# Shaping a minibinder against a Ner winged-helix protein

The binder covers a loop and adjoining helix near the N-terminus of its target, a Ner winged helix-turn-helix DNA-binding domain-containing protein. This surface mixes hydrophobic and charged side chains.

Target sequence: MTRKEDPRADWHPEIIKAEIHKRGLSFRALSIQAGYSKDSLKSVLRTPCKPYQQIVADALGVAPETIWPSRYQTESYIQKAS

Starting binder, 83 residues: SVREIVEVFREALSGAMEEFYEDVKDKPLEEAREELTRDADNFYKQFIKILGAGLSARARRELMERAKRVKERILQEFLEKLQ

Binder helix 2 initially rests F43, Q46, F47, I50 and L51 along the target stretch from D10 to K22, while A16 and F20 of helix 1 meet target H12.

All structures and binding changes here are computed, and none is measured. Each design is compared with the parent sequence, the best so far, which stays in place unless a replacement is stated. Substitutions always refer to the binder.

## Design 1

Does K to R at position 81 send binding up, send it down or leave it flat?

Prediction: Flat. Neither side chain makes steady target contact from this end of helix 3, and the positive charge is conserved.

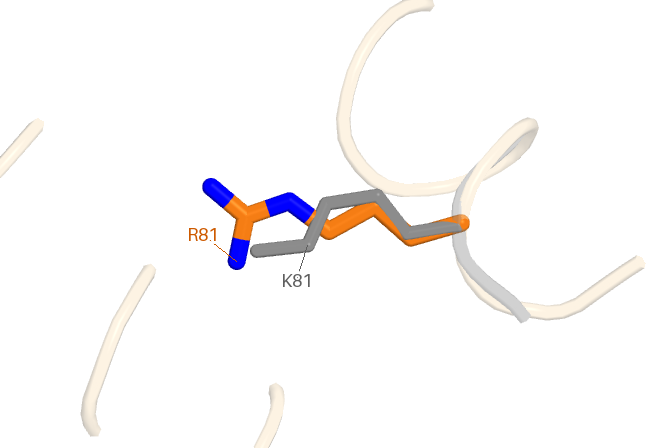
K to R at position 81, with the old binder overlaid on the new pose and no target residue near enough to draw; close-ups show old side chains gray, new ones orange and target residues blue. Here and below, any dashes link polar atoms that lie close in one sampled model; the text goes by what most predictions agree on, which may be fewer bonds.

## Design 2

Are F to L at position 47 and L to Y at position 51 a gain, a loss or a wash?

Prediction: A large loss. In the parent, F47 lies against target I15, and L51 against target E19 and K22. The variant has no reliable placement. Shrinking one helix 2 side chain while enlarging another may spoil the fit, but their effects cannot be separated.

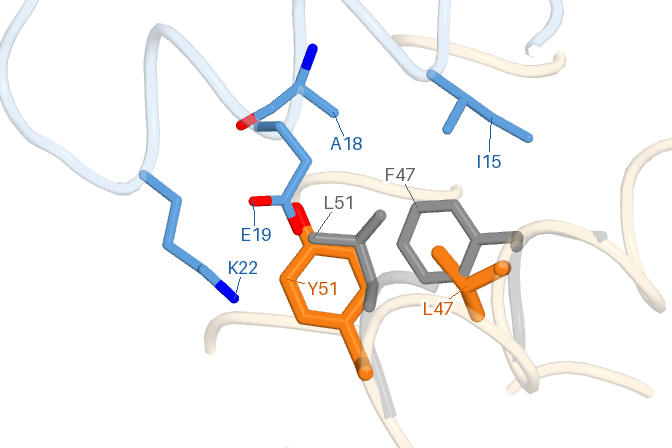
F to L at position 47 and L to Y at position 51, overlaid on the parent's pose, with target I15, A18, E19 and K22.

## Design 3

Is the variant with A to Y at position 12 expected to bind more strongly?

Prediction: No, far more weakly. A12, in helix 1, only grazes target E14. With tyrosine the binding arrangement becomes uncertain, suggesting too little room for a ring.

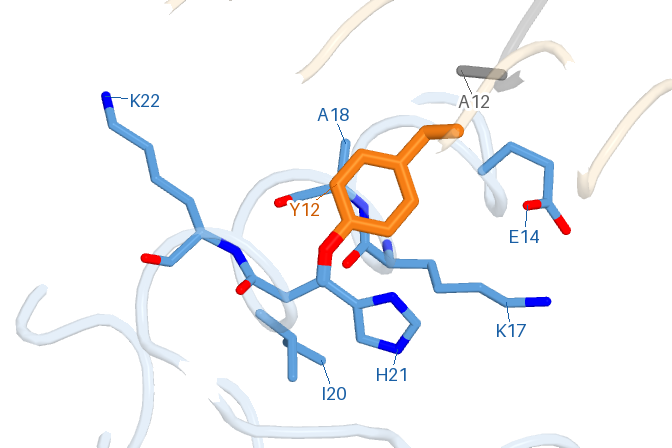
A to Y at position 12, with target E14, K17, A18, I20, H21 and K22.

## Design 4

Does A to H at position 16 weaken the interaction?

Prediction: Yes, it weakens it. A16 sits against target H12, one helical turn from position 12. Histidine leaves the complex without a dependable model, perhaps because its larger, polar ring crowds that spot.

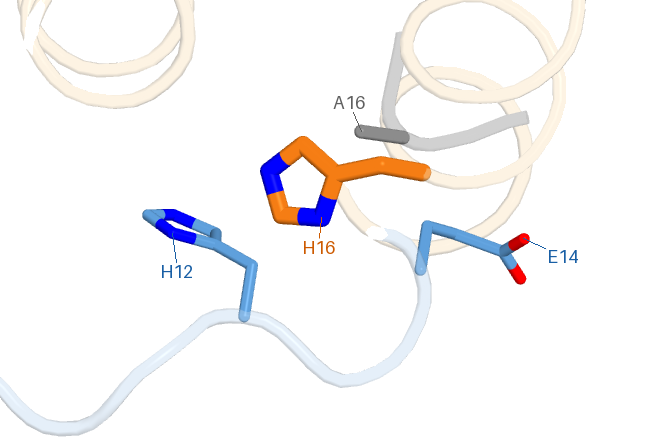
A to H at position 16, with target H12 and E14.

## Design 5

Do F to I at position 47 and I to W at position 50 improve binding?

Prediction: No, binding is much worse. Both original residues cover target I15, and I50 also reaches target W11 and E19. No convincing docking emerges. The replacements remain hydrophobic, so shape is the likelier problem, though either could be responsible.

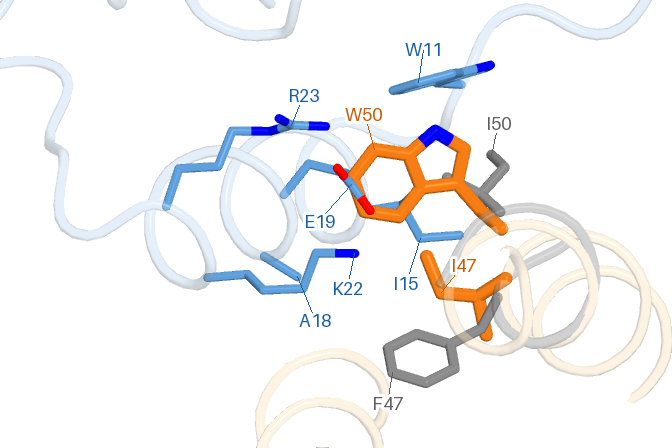
F to I at position 47 and I to W at position 50, overlaid on the parent's pose, with target W11, I15, A18, E19, K22 and R23.

## Design 6

Up, down or flat: where does binding go after Q to L at position 46?

Prediction: Sharply down. Q46 hydrogen-bonds to the backbone of target D10 and H12 while leaning on target W11 and I15. Leucine cannot make those side-chain hydrogen bonds, which probably explains why the variant finds no well-defined pose.

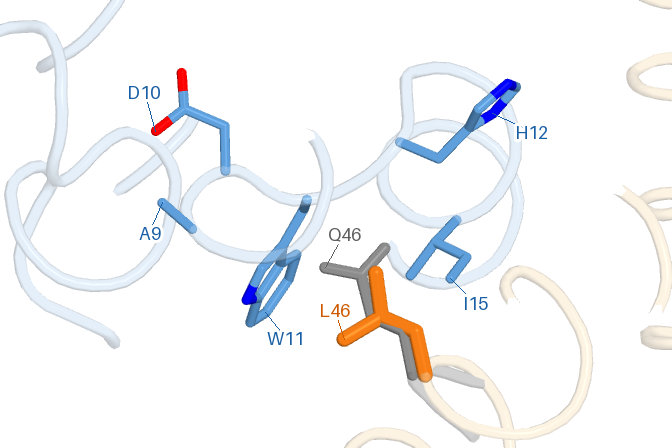
Q to L at position 46, with target A9, D10, W11, H12 and I15.

## Design 7

Gain, loss or wash: what comes of F to M at position 20 with F to N at position 43?

Prediction: A heavy loss. Both parent rings touch target H12, and F43 also covers target E14 and I15. The variant cannot be placed with confidence. Losing broad aromatic surfaces is a plausible cause, although neither substitution is tested alone.

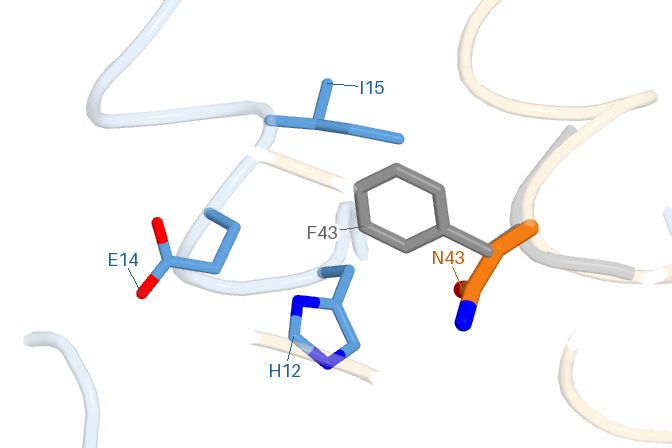
F to N at position 43, overlaid on the parent's pose, with target H12, E14 and I15.

## Design 8

Should D to R at position 41 and K to R at position 49 strengthen binding?

Prediction: Yes, binding appears stronger. Neither helix 2 position previously held a target contact. Now R41 forms a salt bridge with target E5, and R49 brushes target P7. Binder F20 and N42 also reach target K4, and N42 meets target E5.

Reversing the charge at 41 plausibly suits this acidic neighbor, but the gain belongs to the pair. Both substitutions enter the parent sequence.

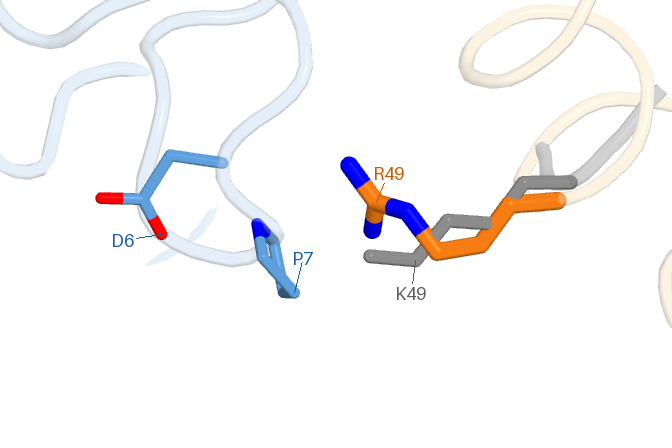
K to R at position 49, with target D6 and P7.

## Design 9

Is the interaction weakened by E to D at position 19 with F to M at position 47?

Prediction: Yes, severely. In the parent, binder E19 forms a salt bridge with target R46, and F47 contacts target I15. The variant's placement is unreliable. Aspartate may be too short for the bridge, or flexible methionine may replace the ring poorly.

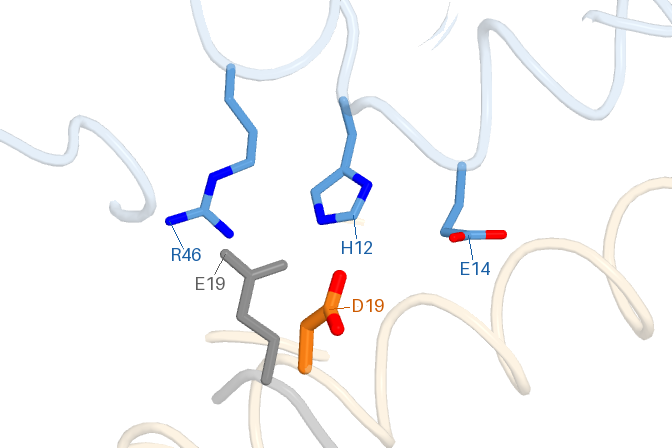
E to D at position 19, with target H12, E14 and R46.

## Design 10

Does V to L at position 8 make the binder hold the target better?

Prediction: Yes, binding rises greatly. V8 just skims target A18, whereas the longer leucine reaches from helix 1 to target K22, probably using the hydrocarbon part of that lysine.

Binder L51 gains a backbone hydrogen bond to target K22, and binder A12 settles against target E14. Contacts from binder A16 to target H12 and binder I50 to target E19 drop away. L8 joins the parent sequence.

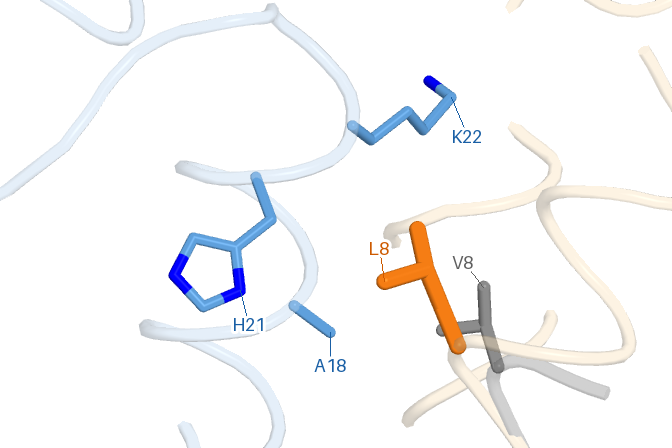
V to L at position 8, with target A18, H21 and K22.

## Design 11

Is binding up, down or flat after L to F at position 51 and K to R at position 81?

Prediction: Down. F51 keeps leucine's contacts with target A18, E19 and K22 but loses the backbone hydrogen bond to K22. Binder I50 trades target I15 for E19, and binder N42 leaves target E5. Position 81 still has no steady contact, so suspicion falls on the phenylalanine.

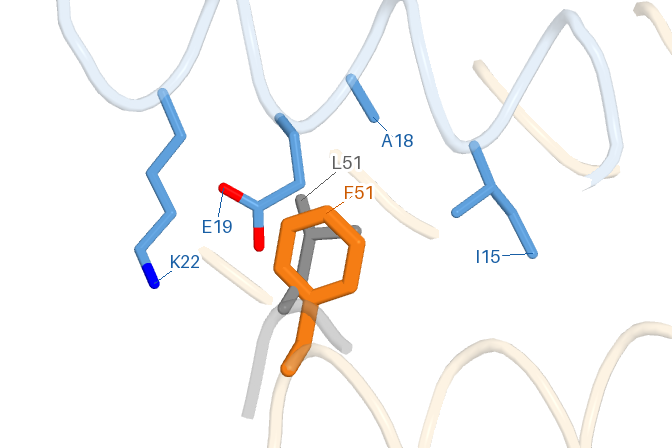
L to F at position 51, with target I15, A18, E19 and K22.

## Design 12

Is L to F at position 51 alone a gain, a loss or a wash?

Prediction: A loss. The hydrogen bond to target K22 and the contact of binder I50 with target I15 disappear again, although binder A16 picks up target E14. This isolates the phenylalanine, whose bulk may shift the end of helix 2.

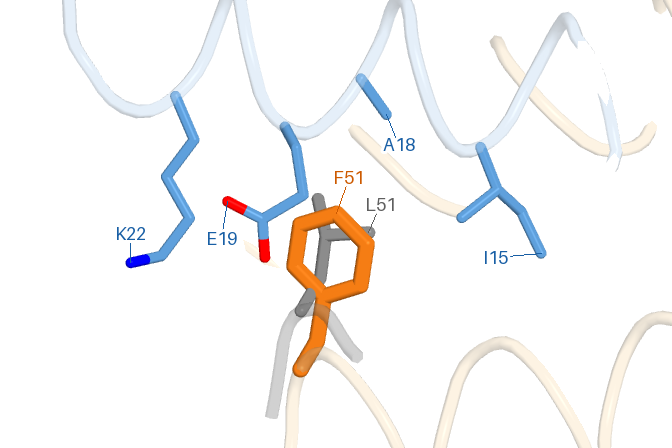
L to F at position 51, with target I15, A18, E19 and K22.

## Design 13

Is the variant with V to A at position 6 predicted to bind more tightly?

Prediction: No, it appears comparable. Neither residue engages the target from this helix 1 site. Binder A16 regains target H12 without evident benefit.

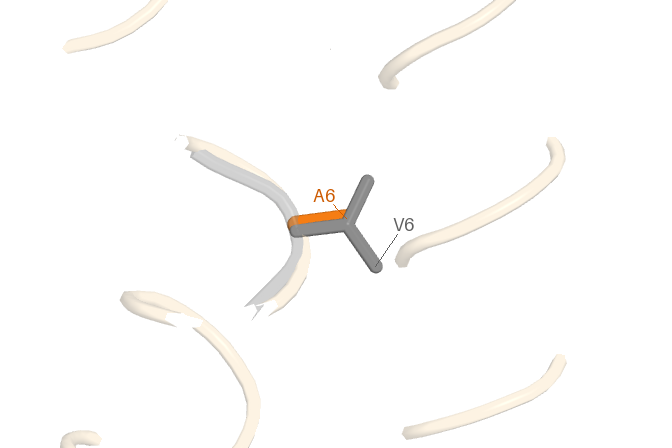
V to A at position 6, with no target residue near enough to draw.

## Design 14

Do L to F at position 13 and D to E at position 39 weaken the interaction?

Prediction: No, it is essentially unaffected. Neither position holds a target contact before or after. Binder E19 gains a hydrogen bond to target H12 and binder R49 rests on target P7, yet these additions bring no clear advantage.

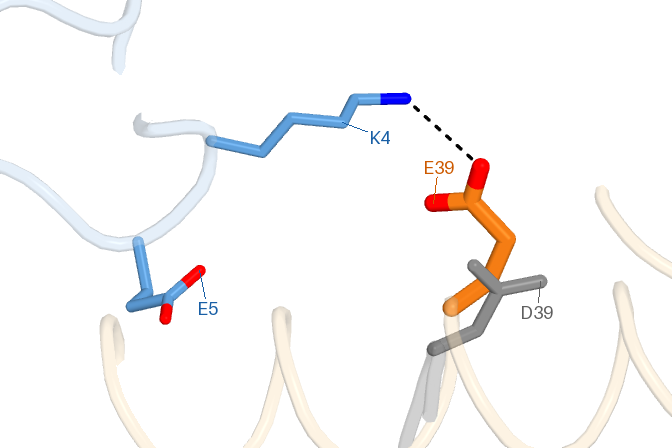
D to E at position 39, with target K4 and E5.

## Design 15

Does binding improve with D to E at position 39 and L to F at position 51?

Prediction: No, it worsens. Position 39 now grazes target H12, binder A16 meets target H12 and E14, and binder E19 pairs with target R46. However, F51 again lacks the hydrogen bond to target K22, while binder I50 and N42 lose target I15 and E5, respectively. The phenylalanine probably accounts for the decline, as it does alone.

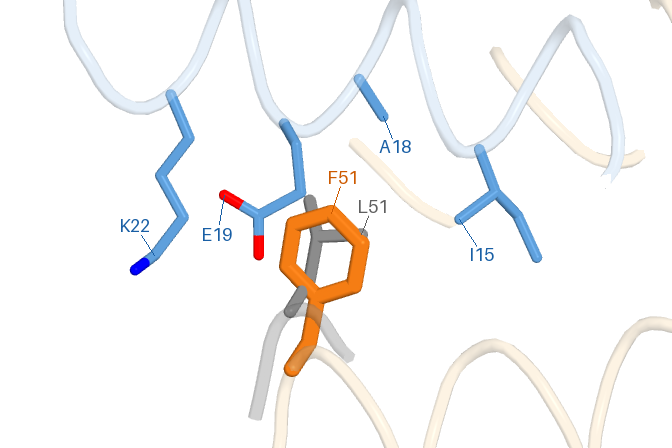
L to F at position 51, with target I15, A18, E19 and K22.

## Design 16

Does K to A at position 45 leave binding up, down or flat?

Prediction: Flat. Neither lysine nor alanine makes steady target contact here in helix 2. Binder R49 settles on target P7, to little effect.

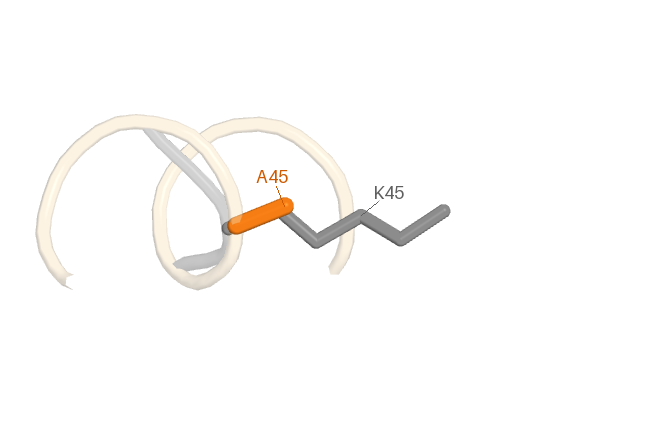
K to A at position 45, with no target residue near enough to draw.

## Design 17

Are K to A at position 45 and M to R at position 64 a gain, a loss or a wash?

Prediction: A wash. A45 now touches target E5, and binder E19 forms its salt bridge with target R46. Position 64, in helix 3, stays out of contact. The added contacts do not translate into a modelled gain.

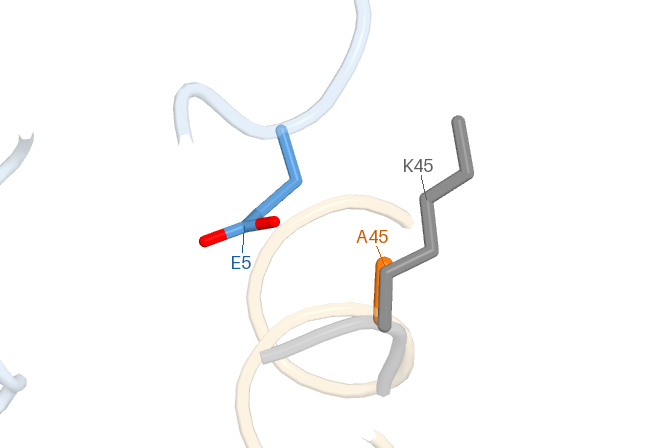
K to A at position 45, with target E5.

## What the target wants

Design 10 is the best overall, carrying V to L at position 8, D to R at position 41 and K to R at position 49. Its modelled interface is confident, and its predicted binding is far better than the starting binder's.

Final sequence: SVREIVELFREALSGAMEEFYEDVKDKPLEEAREELTRDARNFYKQFIRILGAGLSARARRELMERAKRVKERILQEFLEKLQ

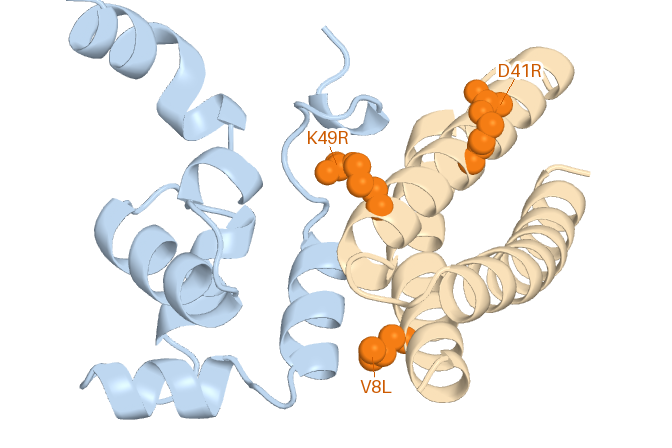
The final complex, with the target pale blue, the binder pale orange and side chains that differ from the start as orange spheres.

The predictions favor a closely fitted hydrophobic face around a polar anchor. Binder Q46 supplies hydrogen bonds to the target loop backbone, while F20, F43, F47 and I50 cover the patch around target W11, H12 and I15. Every variant altering these residues fares much worse, though only position 46 is tested alone.

Beside target K22, leucine is favored at binder positions 8 and 51. The arginines at 41 and 49 help as a pair near the target's N-terminal segment, although neither is among the final model's steady contacts; there, binder N42 touches target E5.

Substitutions at binder positions 6, 13, 39, 45, 64 and 81 offer no clear predicted benefit. The models favor keeping alanine at 12 and 16, and avoiding bulky rings at 12, 16 and 51 or a nonpolar replacement for Q46.